Substitutions in a minibinder against an Enterococcus FeoA-like protein

The target was the ferrous iron transporter FeoA-like domain-containing protein from Enterococcus.

Target sequence, possibly one domain of the protein: MKMAQTRASGTYKIDSLATTKEITAHLNDLGIRTGVEIVVVQKDRKGGILLHQGTRIALDERVMEQIDVTETQQQTIITSLDQLQVGESGKVNQIAAKGAVRRRLMDMGLTKNVHLEVVKLAPLGDPMEIRLRGYELSLRKQEAALVFVEKGVEA

Starting binder sequence: SKERKKIIRLMQKVIVVMAEVIPNQKEALDAAREVYDLVEASKKSKKQIIRELERILKIYENQ

In silico complex, binder last:
Amino acid sequence: MKMAQTRASGTYKIDSLATTKEITAHLNDLGIRTGVEIVVVQKDRKGGILLHQGTRIALDERVMEQIDVTETQQQTIITSLDQLQVGESGKVNQIAAKGAVRRRLMDMGLTKNVHLEVVKLAPLGDPMEIRLRGYELSLRKQEAALVFVEKGVEA
Amino acid sequence: SKERKKIIRLMQKVIVVMAEVIPNQKEALDAAREVYDLVEASKKSKKQIIRELERILKIYENQ
């Protein structure tokens, strides 16, 4: 299928890139090439955002029409932590941040394959309290938006 | 072609920096789409596009 036809929260493997030389070089520099698995984290009719190894890559619909993909984990839903409701659980997939922000989130225990549960939301959804590794942690909405989890996976 | 190559490099850099600064996925996509439209659909000259991309990049790099 074309990447332009994908849905948000899905995981896909890149089958081919028929993109222009310049766009292909850019994608390759970011690690996006044939055989690589990516998560579509945002999608609408005019474009989308891919997530690969902590890097978010925004693509226009015209570029996405030039990329062939196959869905690899049809029952798996990858979403950002800020989208979970109280009582929902997940397993950390990756952090979409770099530098000091990434280090801080990882130091708080938000590392790949860690299980978490949302235990409390403040009235405006900010901050969010989660349980992981046997302790509770408070996150701002902006921080939670950078933590991607496989939804519904419990310890 | 020198200017076109610079436009593509600037566009790509702006889009990456926008995603690093904008945590919300929808907002990040909306911002990136405006950059794609500037490069692909605007009637501006190459020099005008370069100036606008540099202005946008400066805004986001100062975050």
């Amino acid at each position: 299928m074309k990447m332009a036809q994908t849905r948000a929260s899905g995981t896909y493997k890149i089958d081919s890139l028929a993109t222009t030389k310049e766009i292909t070089a850019h994608l390759n520099d970011l690690g996006i090439r044939t055989g690589v698995e990516i998560v579509v984290v945002q999608k609408d009719r005019k474009g989308g955002i891919l997530l690969h190894q902590g890097t978010r890559i925004a693509l226009d619909e015209r570029v996405m029409e030039q990329i062939d993909v196959t869905e690899t984990q049809q029952q798996t839903i990858i979403t950002s932590l800020d989208q979970l409701q109280v009582g929902e659980s997940g397993k950390v997939n990756q952090i979409a941040a770099k530098g000091a922000v990434r280090r801080r989130l990882m130091d708080m225990g938000l590392t790949k394959n860690v299980h978490l549960e949302v235990v409390k939301l403040a009235p405006l959804g900010d901050p969010m309290e989660i349980r992981l590794r046997g302790y509770e942690l408070s996150l701002r909405k902006q921080e939670a938006a950078l933590v991607f989890v496989e939804k519904g996976v419990e310890a | 072609s020198k200017e076109r190559k610079k436009i593509i490099r600037l566009m790509q850099k702006v889009i990456v920096v926008m995603a690093e600064v904008i945590p919300n996925q929808k907002e990040a996509l909306d911002a990136a789409r405006e950059v794609y439209d500037l490069v692909e659909a605007s009637k501006k000259s190459k020099k005008q596009i370069i100036r606008e991309l540099e202005r946008i990049l400066k805004i986001y790099e100062n975050q």

All structures, and all effects on binding, were computed rather than measured.

Round 1. The starting binder, the first template, received A to K at position 28 and Y to F at position 36. A28 had grazed target I49 and R56, while Y36 had hydrogen-bonded to the target's A58 backbone and rested on L59 and D60. In the prediction, the pair seemed strongly unfavorable to binding. No reliable complex emerged. Losing the tyrosine hydroxyl or placing a positive charge near target R56 could each have been responsible.

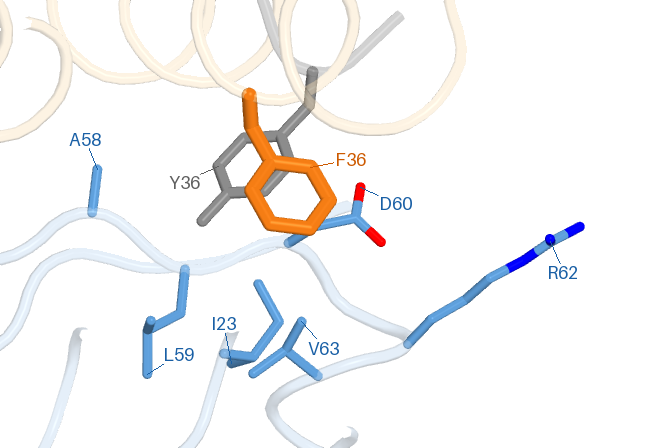
Y to F at position 36 near target A58, L59 and D60, with the old side chain gray, the new one orange and target residues blue. These views use one predicted model apiece and draw its polar contacts as dashes; the text goes by what most predictions agree on, which may be fewer bonds.

Round 2. The substitutions were I to T at position 15 and R to Q at position 33. I15 had packed against target A58, and R33 had formed a salt bridge with target D44 while lying against K46. Predicted binding deteriorated sharply versus the template. The variant could not be placed with confidence, leaving the loss of hydrophobic bulk and the loss of charge as unseparated explanations.

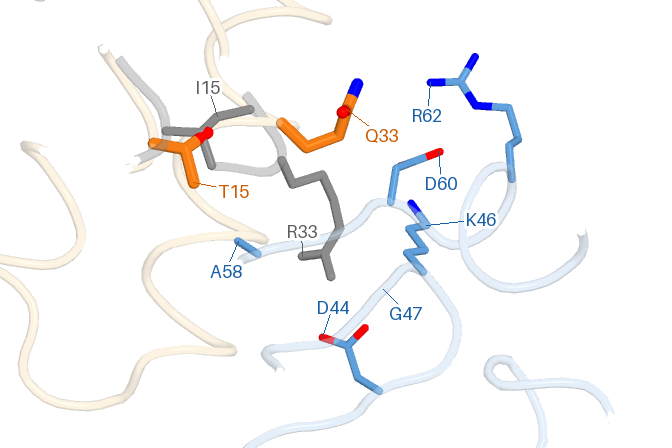
R to Q at position 33 and I to T at position 15, laid onto the template's pose near target D44, K46 and A58.

Round 3. I to G at position 8 was paired with R to T at position 33. I8 had touched target E22, and R33 had engaged target D44 and K46. In silico, the pair lowered affinity greatly. No dependable pose was found. Glycine may have loosened the binder's first helix as well as removing a contact, and threonine could not supply a salt bridge.

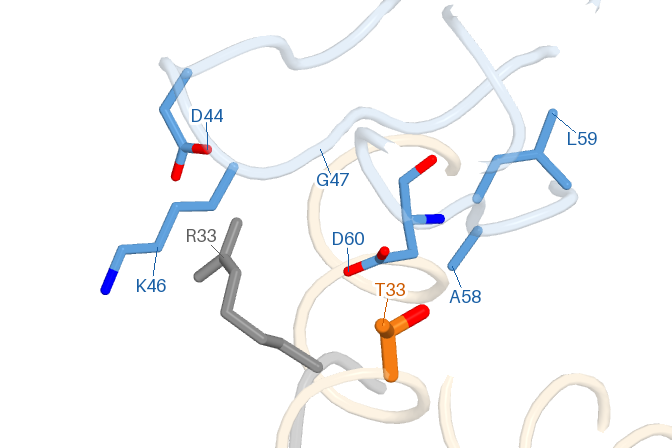
R to T at position 33, laid onto the template's pose near target D44, K46 and G47.

Round 4. Y to V at position 36 was tried alone, replacing the residue that bonded to the target's A58 backbone and covered L59 and D60. It was likely a major setback for predicted binding. The binder's placement became uncertain. This isolated the importance of Y36, presumably because valine offered neither its reach nor its hydroxyl.

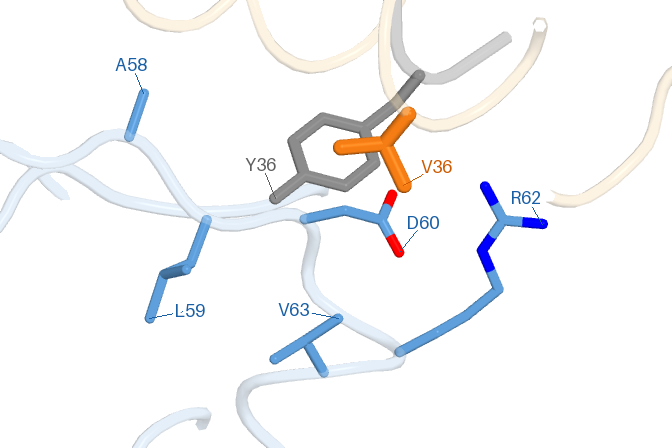
Y to V at position 36 beside target A58, L59 and D60.

Round 5. E to Q at position 20 came with P to Y at position 23. E20 had only brushed target K98. P23, in the loop between the binder's helices, had made a backbone hydrogen bond to target R56 and touched Q142 and L146. The computed verdict on binding was much worse. Y23 kept the proline's contacts, and Q20 lightly touched target T55 and R56, so the contacts did not explain the drop.

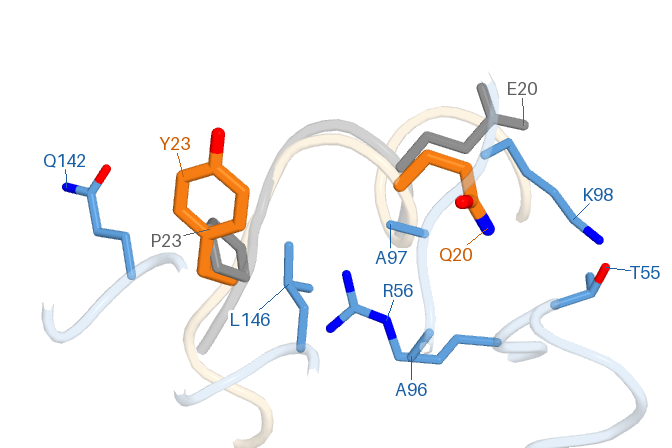
P to Y at position 23 and E to Q at position 20, with target R56, K98, Q142 and L146.

Round 6. The template received Q to D at position 25 and E to F at position 40. Q25 had hydrogen-bonded to target R56 and the A145 backbone and packed against Q42 and F148; E40 had leaned on target R62. The variant was predicted to bind far worse. D25 formed a salt bridge with target R56 and touched Q42 and I49, while F40 met target I23. Although contacts appeared elsewhere, binder I22 and P23 lost their backbone bonds to R56. The new salt bridge may have come at the expense of the loop's hold on that arginine.

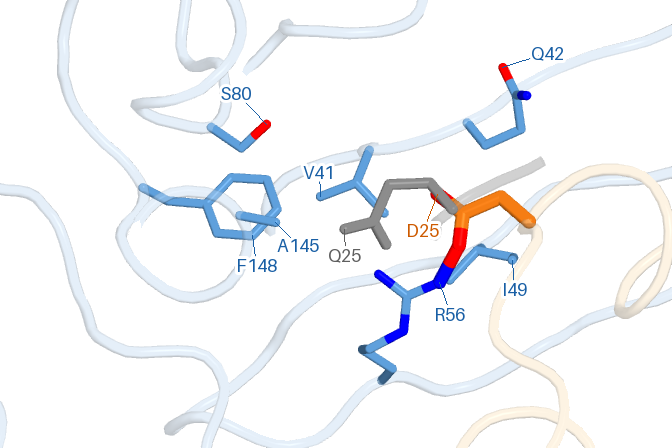
Q to D at position 25 among target Q42, I49, R56, A145 and F148.

Round 7. A to L at position 28 changed a second-helix residue that had scarcely reached target I49 and R56. Placed in the template, it seemed highly favorable to modelled binding. L28 packed against both residues, probably filling space beside the isoleucine and the aliphatic stem of the arginine. This variant became the template.

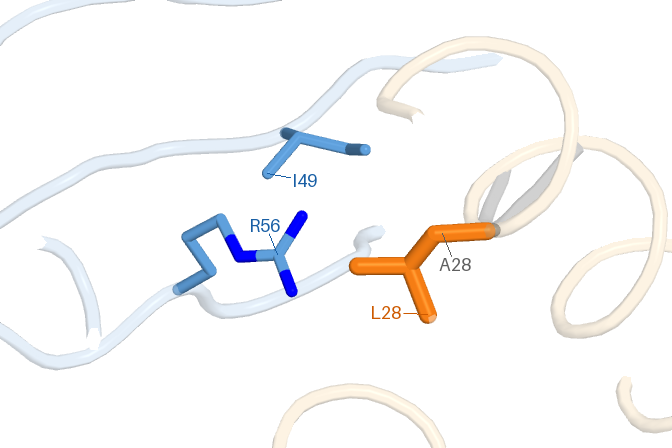
A to L at position 28 next to target I49 and R56.

Round 8. V to I at position 16 lengthened a first-helix side chain that had made marginal contact with target H26. Predicted binding held about steady versus the template. I16 settled against target H26 and L30, but the extra packing apparently added little. V16 was kept.

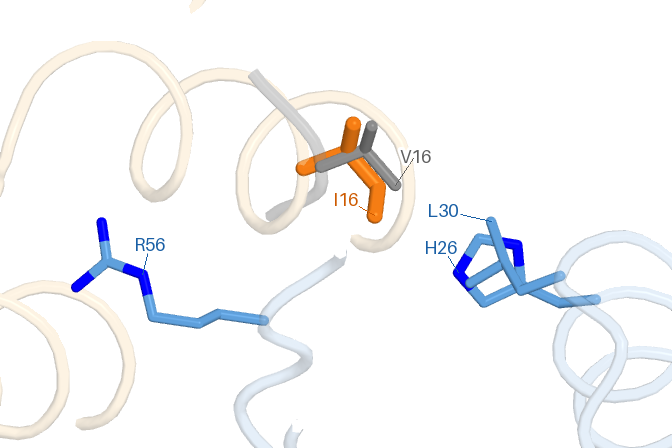
V to I at position 16 with target H26, L30 and R56.

Round 9. A to D at position 32 was combined with Y to I at position 36. A32 had just reached target A58, whose backbone Y36 bonded while lying on L59 and D60. In silico, affinity for the target fell steeply. D32 pressed on A58, I36 retained only the D60 contact, and binder L29 and E40 left target G47 and R62, respectively. Removing the tyrosine may have sufficed, as in round 4, though a carboxylate against a nonpolar side chain could have added a cost.

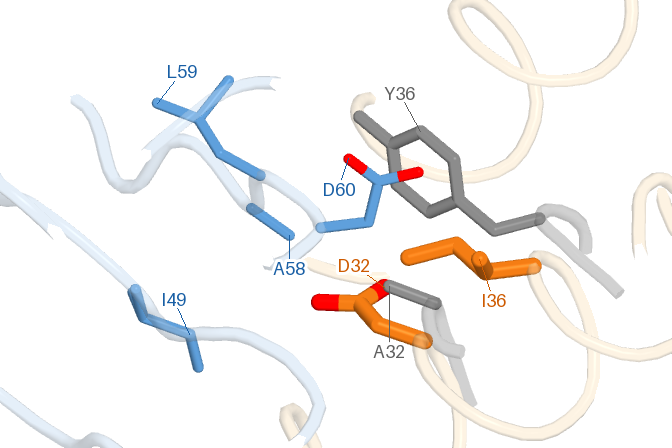
Y to I at position 36 and A to D at position 32, near target I49, A58, L59 and D60.

Round 10. The substitutions were Q to Y at position 25 and Y to R at position 36. Both old residues had bonded to the target's backbone, Q25 at A145 and Y36 at A58, and Q25 had also bonded to R56. The pair was likely a severe setback for computed binding. No trustworthy complex was obtained. The outcome fitted the earlier replacements of Y36 and therefore said little about tyrosine at position 25.

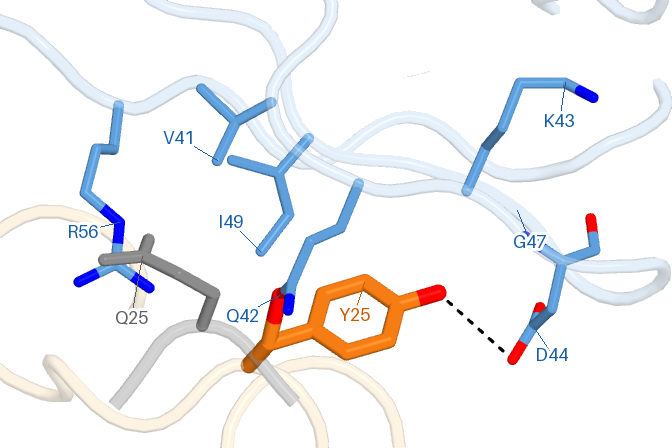
Q to Y at position 25 near target Q42, I49 and R56.

Round 11. R to H at position 33 accompanied E to F at position 40. R33 had paired with target D44 and touched K46, and E40 had contacted target R62. The predicted binding verdict was an improvement. H33 hydrogen-bonded to target D44 and packed against D44, K46 and G47, while F40 stayed on R62. Binder L29 gained target K43 and D44, and Y36 added packing on A58. The compact histidine may have let the second helix sit closer, and removing E40 may have eased repulsion near target D60. Neither effect was isolated, and both substitutions entered the template.

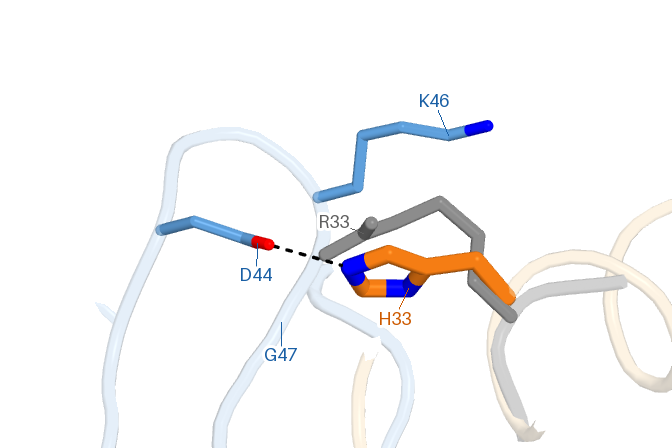
R to H at position 33 beside target D44, K46 and G47.

Round 12. I to E at position 22 altered a binder loop residue whose backbone had hydrogen-bonded to target R56. The variant was expected to bind about as well as the template. The glutamate kept that bond, suggesting that the main chain did the work here and the side chain mattered little. I22 was retained.

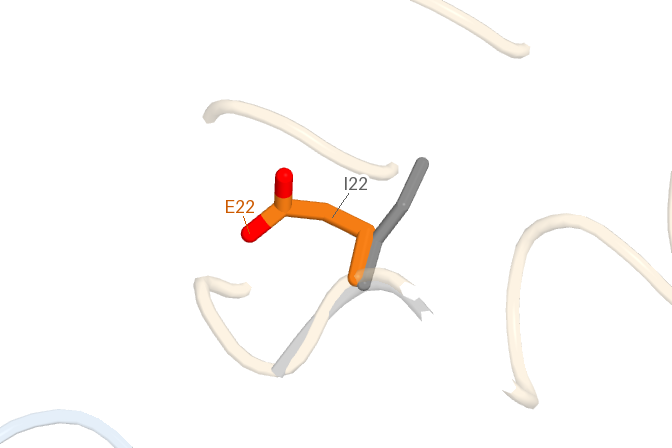
I to E at position 22, with no target residue close enough to be drawn.

Round 13. Q to F at position 12 was made together with Q to F at position 25. Q12 had bonded to the target's E22 backbone and touched H26; Q25 had bonded to target R56 and A145 and touched Q42 and F148. In the model, the pair seemed unfavorable to binding. F12 spread over target I23, H26, L27 and L30, and F25 over V41, I49, R56 and F148. The glutamines' hydrogen bonds were gone, and binder P23 lost target Q142 and L146. The added hydrophobic contact apparently did not repay these losses.

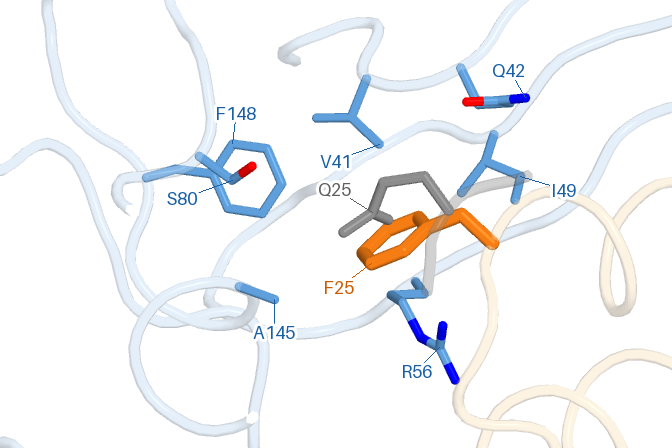
Q to F at position 25 among target V41, I49, R56 and F148.

Round 14. F to Y at position 40 added a hydroxyl to the ring that had rested on target R62. Modelled binding stayed roughly level with the template. Y40 made the same contact and gained no hydrogen bond, so either ring appeared to serve. F40 remained.

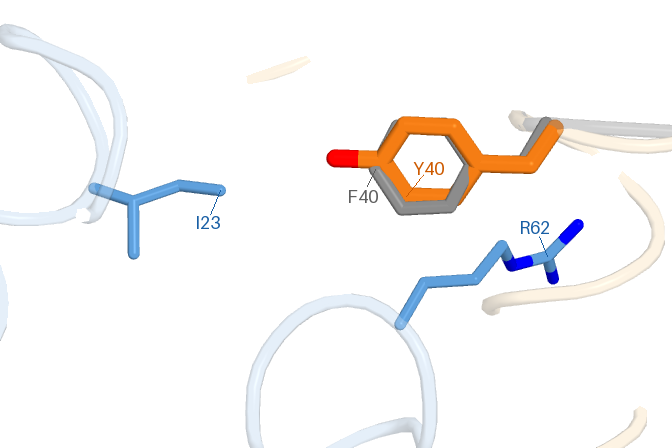
F to Y at position 40 with target I23 and R62.

Round 15. Q to T at position 25 was tried alone, shortening the residue that had linked target R56 to the A145 backbone beside Q42 and F148. In silico, it lowered affinity for the target. T25 still bonded to R56 and touched Q42 and I49, but it no longer reached A145 or F148. Polarity alone seemed insufficient, and glutamine's length and amide probably both mattered.

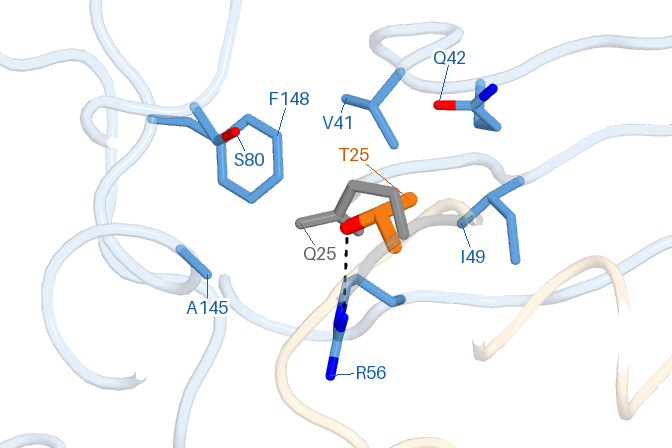
Q to T at position 25 with target Q42, R56, A145 and F148.

Round 16. Q to P at position 25 was paired with Y to W at position 36. Q25 had supplied the bonds to target R56 and A145, and Y36 had bonded to target A58 while lying along A58, L59 and D60. The pair was likely a large setback for predicted affinity. P25 touched only target Q42. W36 contacted target I23, L59, D60 and V63 without the backbone bond. Elsewhere, binder Q12 lost its bond to target E22, and D37 its salt bridge with target K46. Proline may have strained the helix, or the larger ring may have shifted the binder.

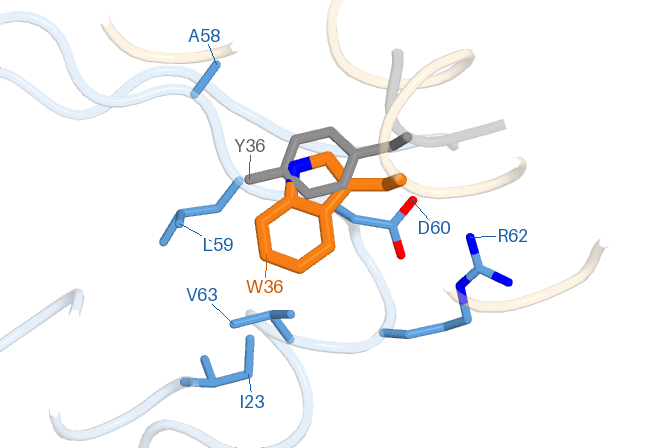
Y to W at position 36 near target I23, A58, L59, D60 and V63.

Round 17. Q to F at position 12 came with A to K at position 41. Q12 had engaged the target's E22 backbone and H26, whereas A41 had no consistent target contact. The computed verdict was improved binding. F12 packed against target I23, H26 and L27, and binder I8, R9 and V16 gained contacts with target E22, H26 and L30, respectively. K41 sat near the like-charged target R62. Closer packing between binder and target helices was the more plausible cause, though it was not isolated, and this suggested that F25 had been the liability in round 13. Both substitutions were carried forward.

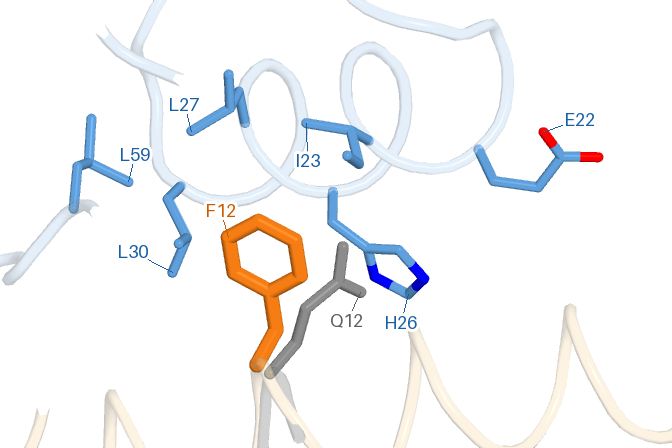
Q to F at position 12 beside target E22, I23, H26 and L27.

Round 18. R to H at position 9 was combined with I to E at position 22. R9 had lain against target H26, and I22 had bonded through its backbone to target R56. The variant was predicted to bind about as well as the template. Both contacts persisted, so neither appeared to require the original side chain. The template was unchanged.

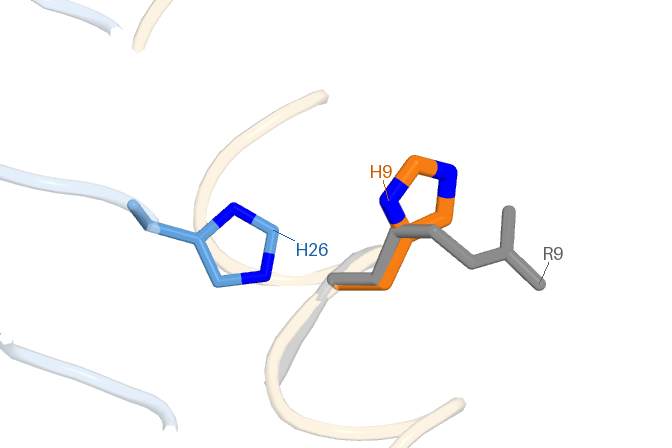
R to H at position 9 next to target H26.

The best design overall was the round 17 variant, carrying F12, L28, H33, F40 and K41. It had a confidently modelled interface and was predicted to bind far better than the start.

Final binder sequence: SKERKKIIRLMFKVIVVMAEVIPNQKELLDAAHEVYDLVFKSKKSKKQIIRELERILKIYENQ

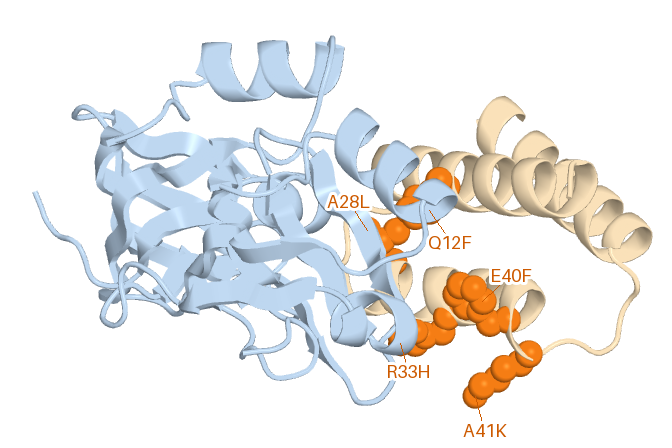
The whole final complex, with the target pale blue, the binder pale orange and the side chains that differ from the start as orange spheres.

The predictions favored a binder whose second helix combined close packing with hydrogen bonds to the target's backbone. Leucine at position 28, against target I49 and R56, gave the clearest single gain. Tyrosine was preferred at position 36, bonding to target A58, and glutamine at position 25, spanning target R56 and A145. Every variant that replaced either one fared worse.

With less certainty, because they arrived in pairs, the predictions also favored histidine at position 33 beside target D44, K46 and G47, and phenylalanine at position 12 on target I23, H26 and L27. Position 40 accepted phenylalanine or tyrosine, and positions 9, 16 and 22 tolerated the substitutions tried. Binder L29 packed broadly but was never varied, while the backbone at positions 19, 22 and 23 held target R56.

The predictions argued against shortening Q25 or Y36, trading their hydrogen bonds for bulk, or gaining a salt bridge while losing the loop's bonds to R56. Charge at positions 28 or 32, smaller residues at 8 or 15, and tyrosine at 23 appeared only in pairs predicted to bind far worse, so they remained suspect without being individually shown to cause harm.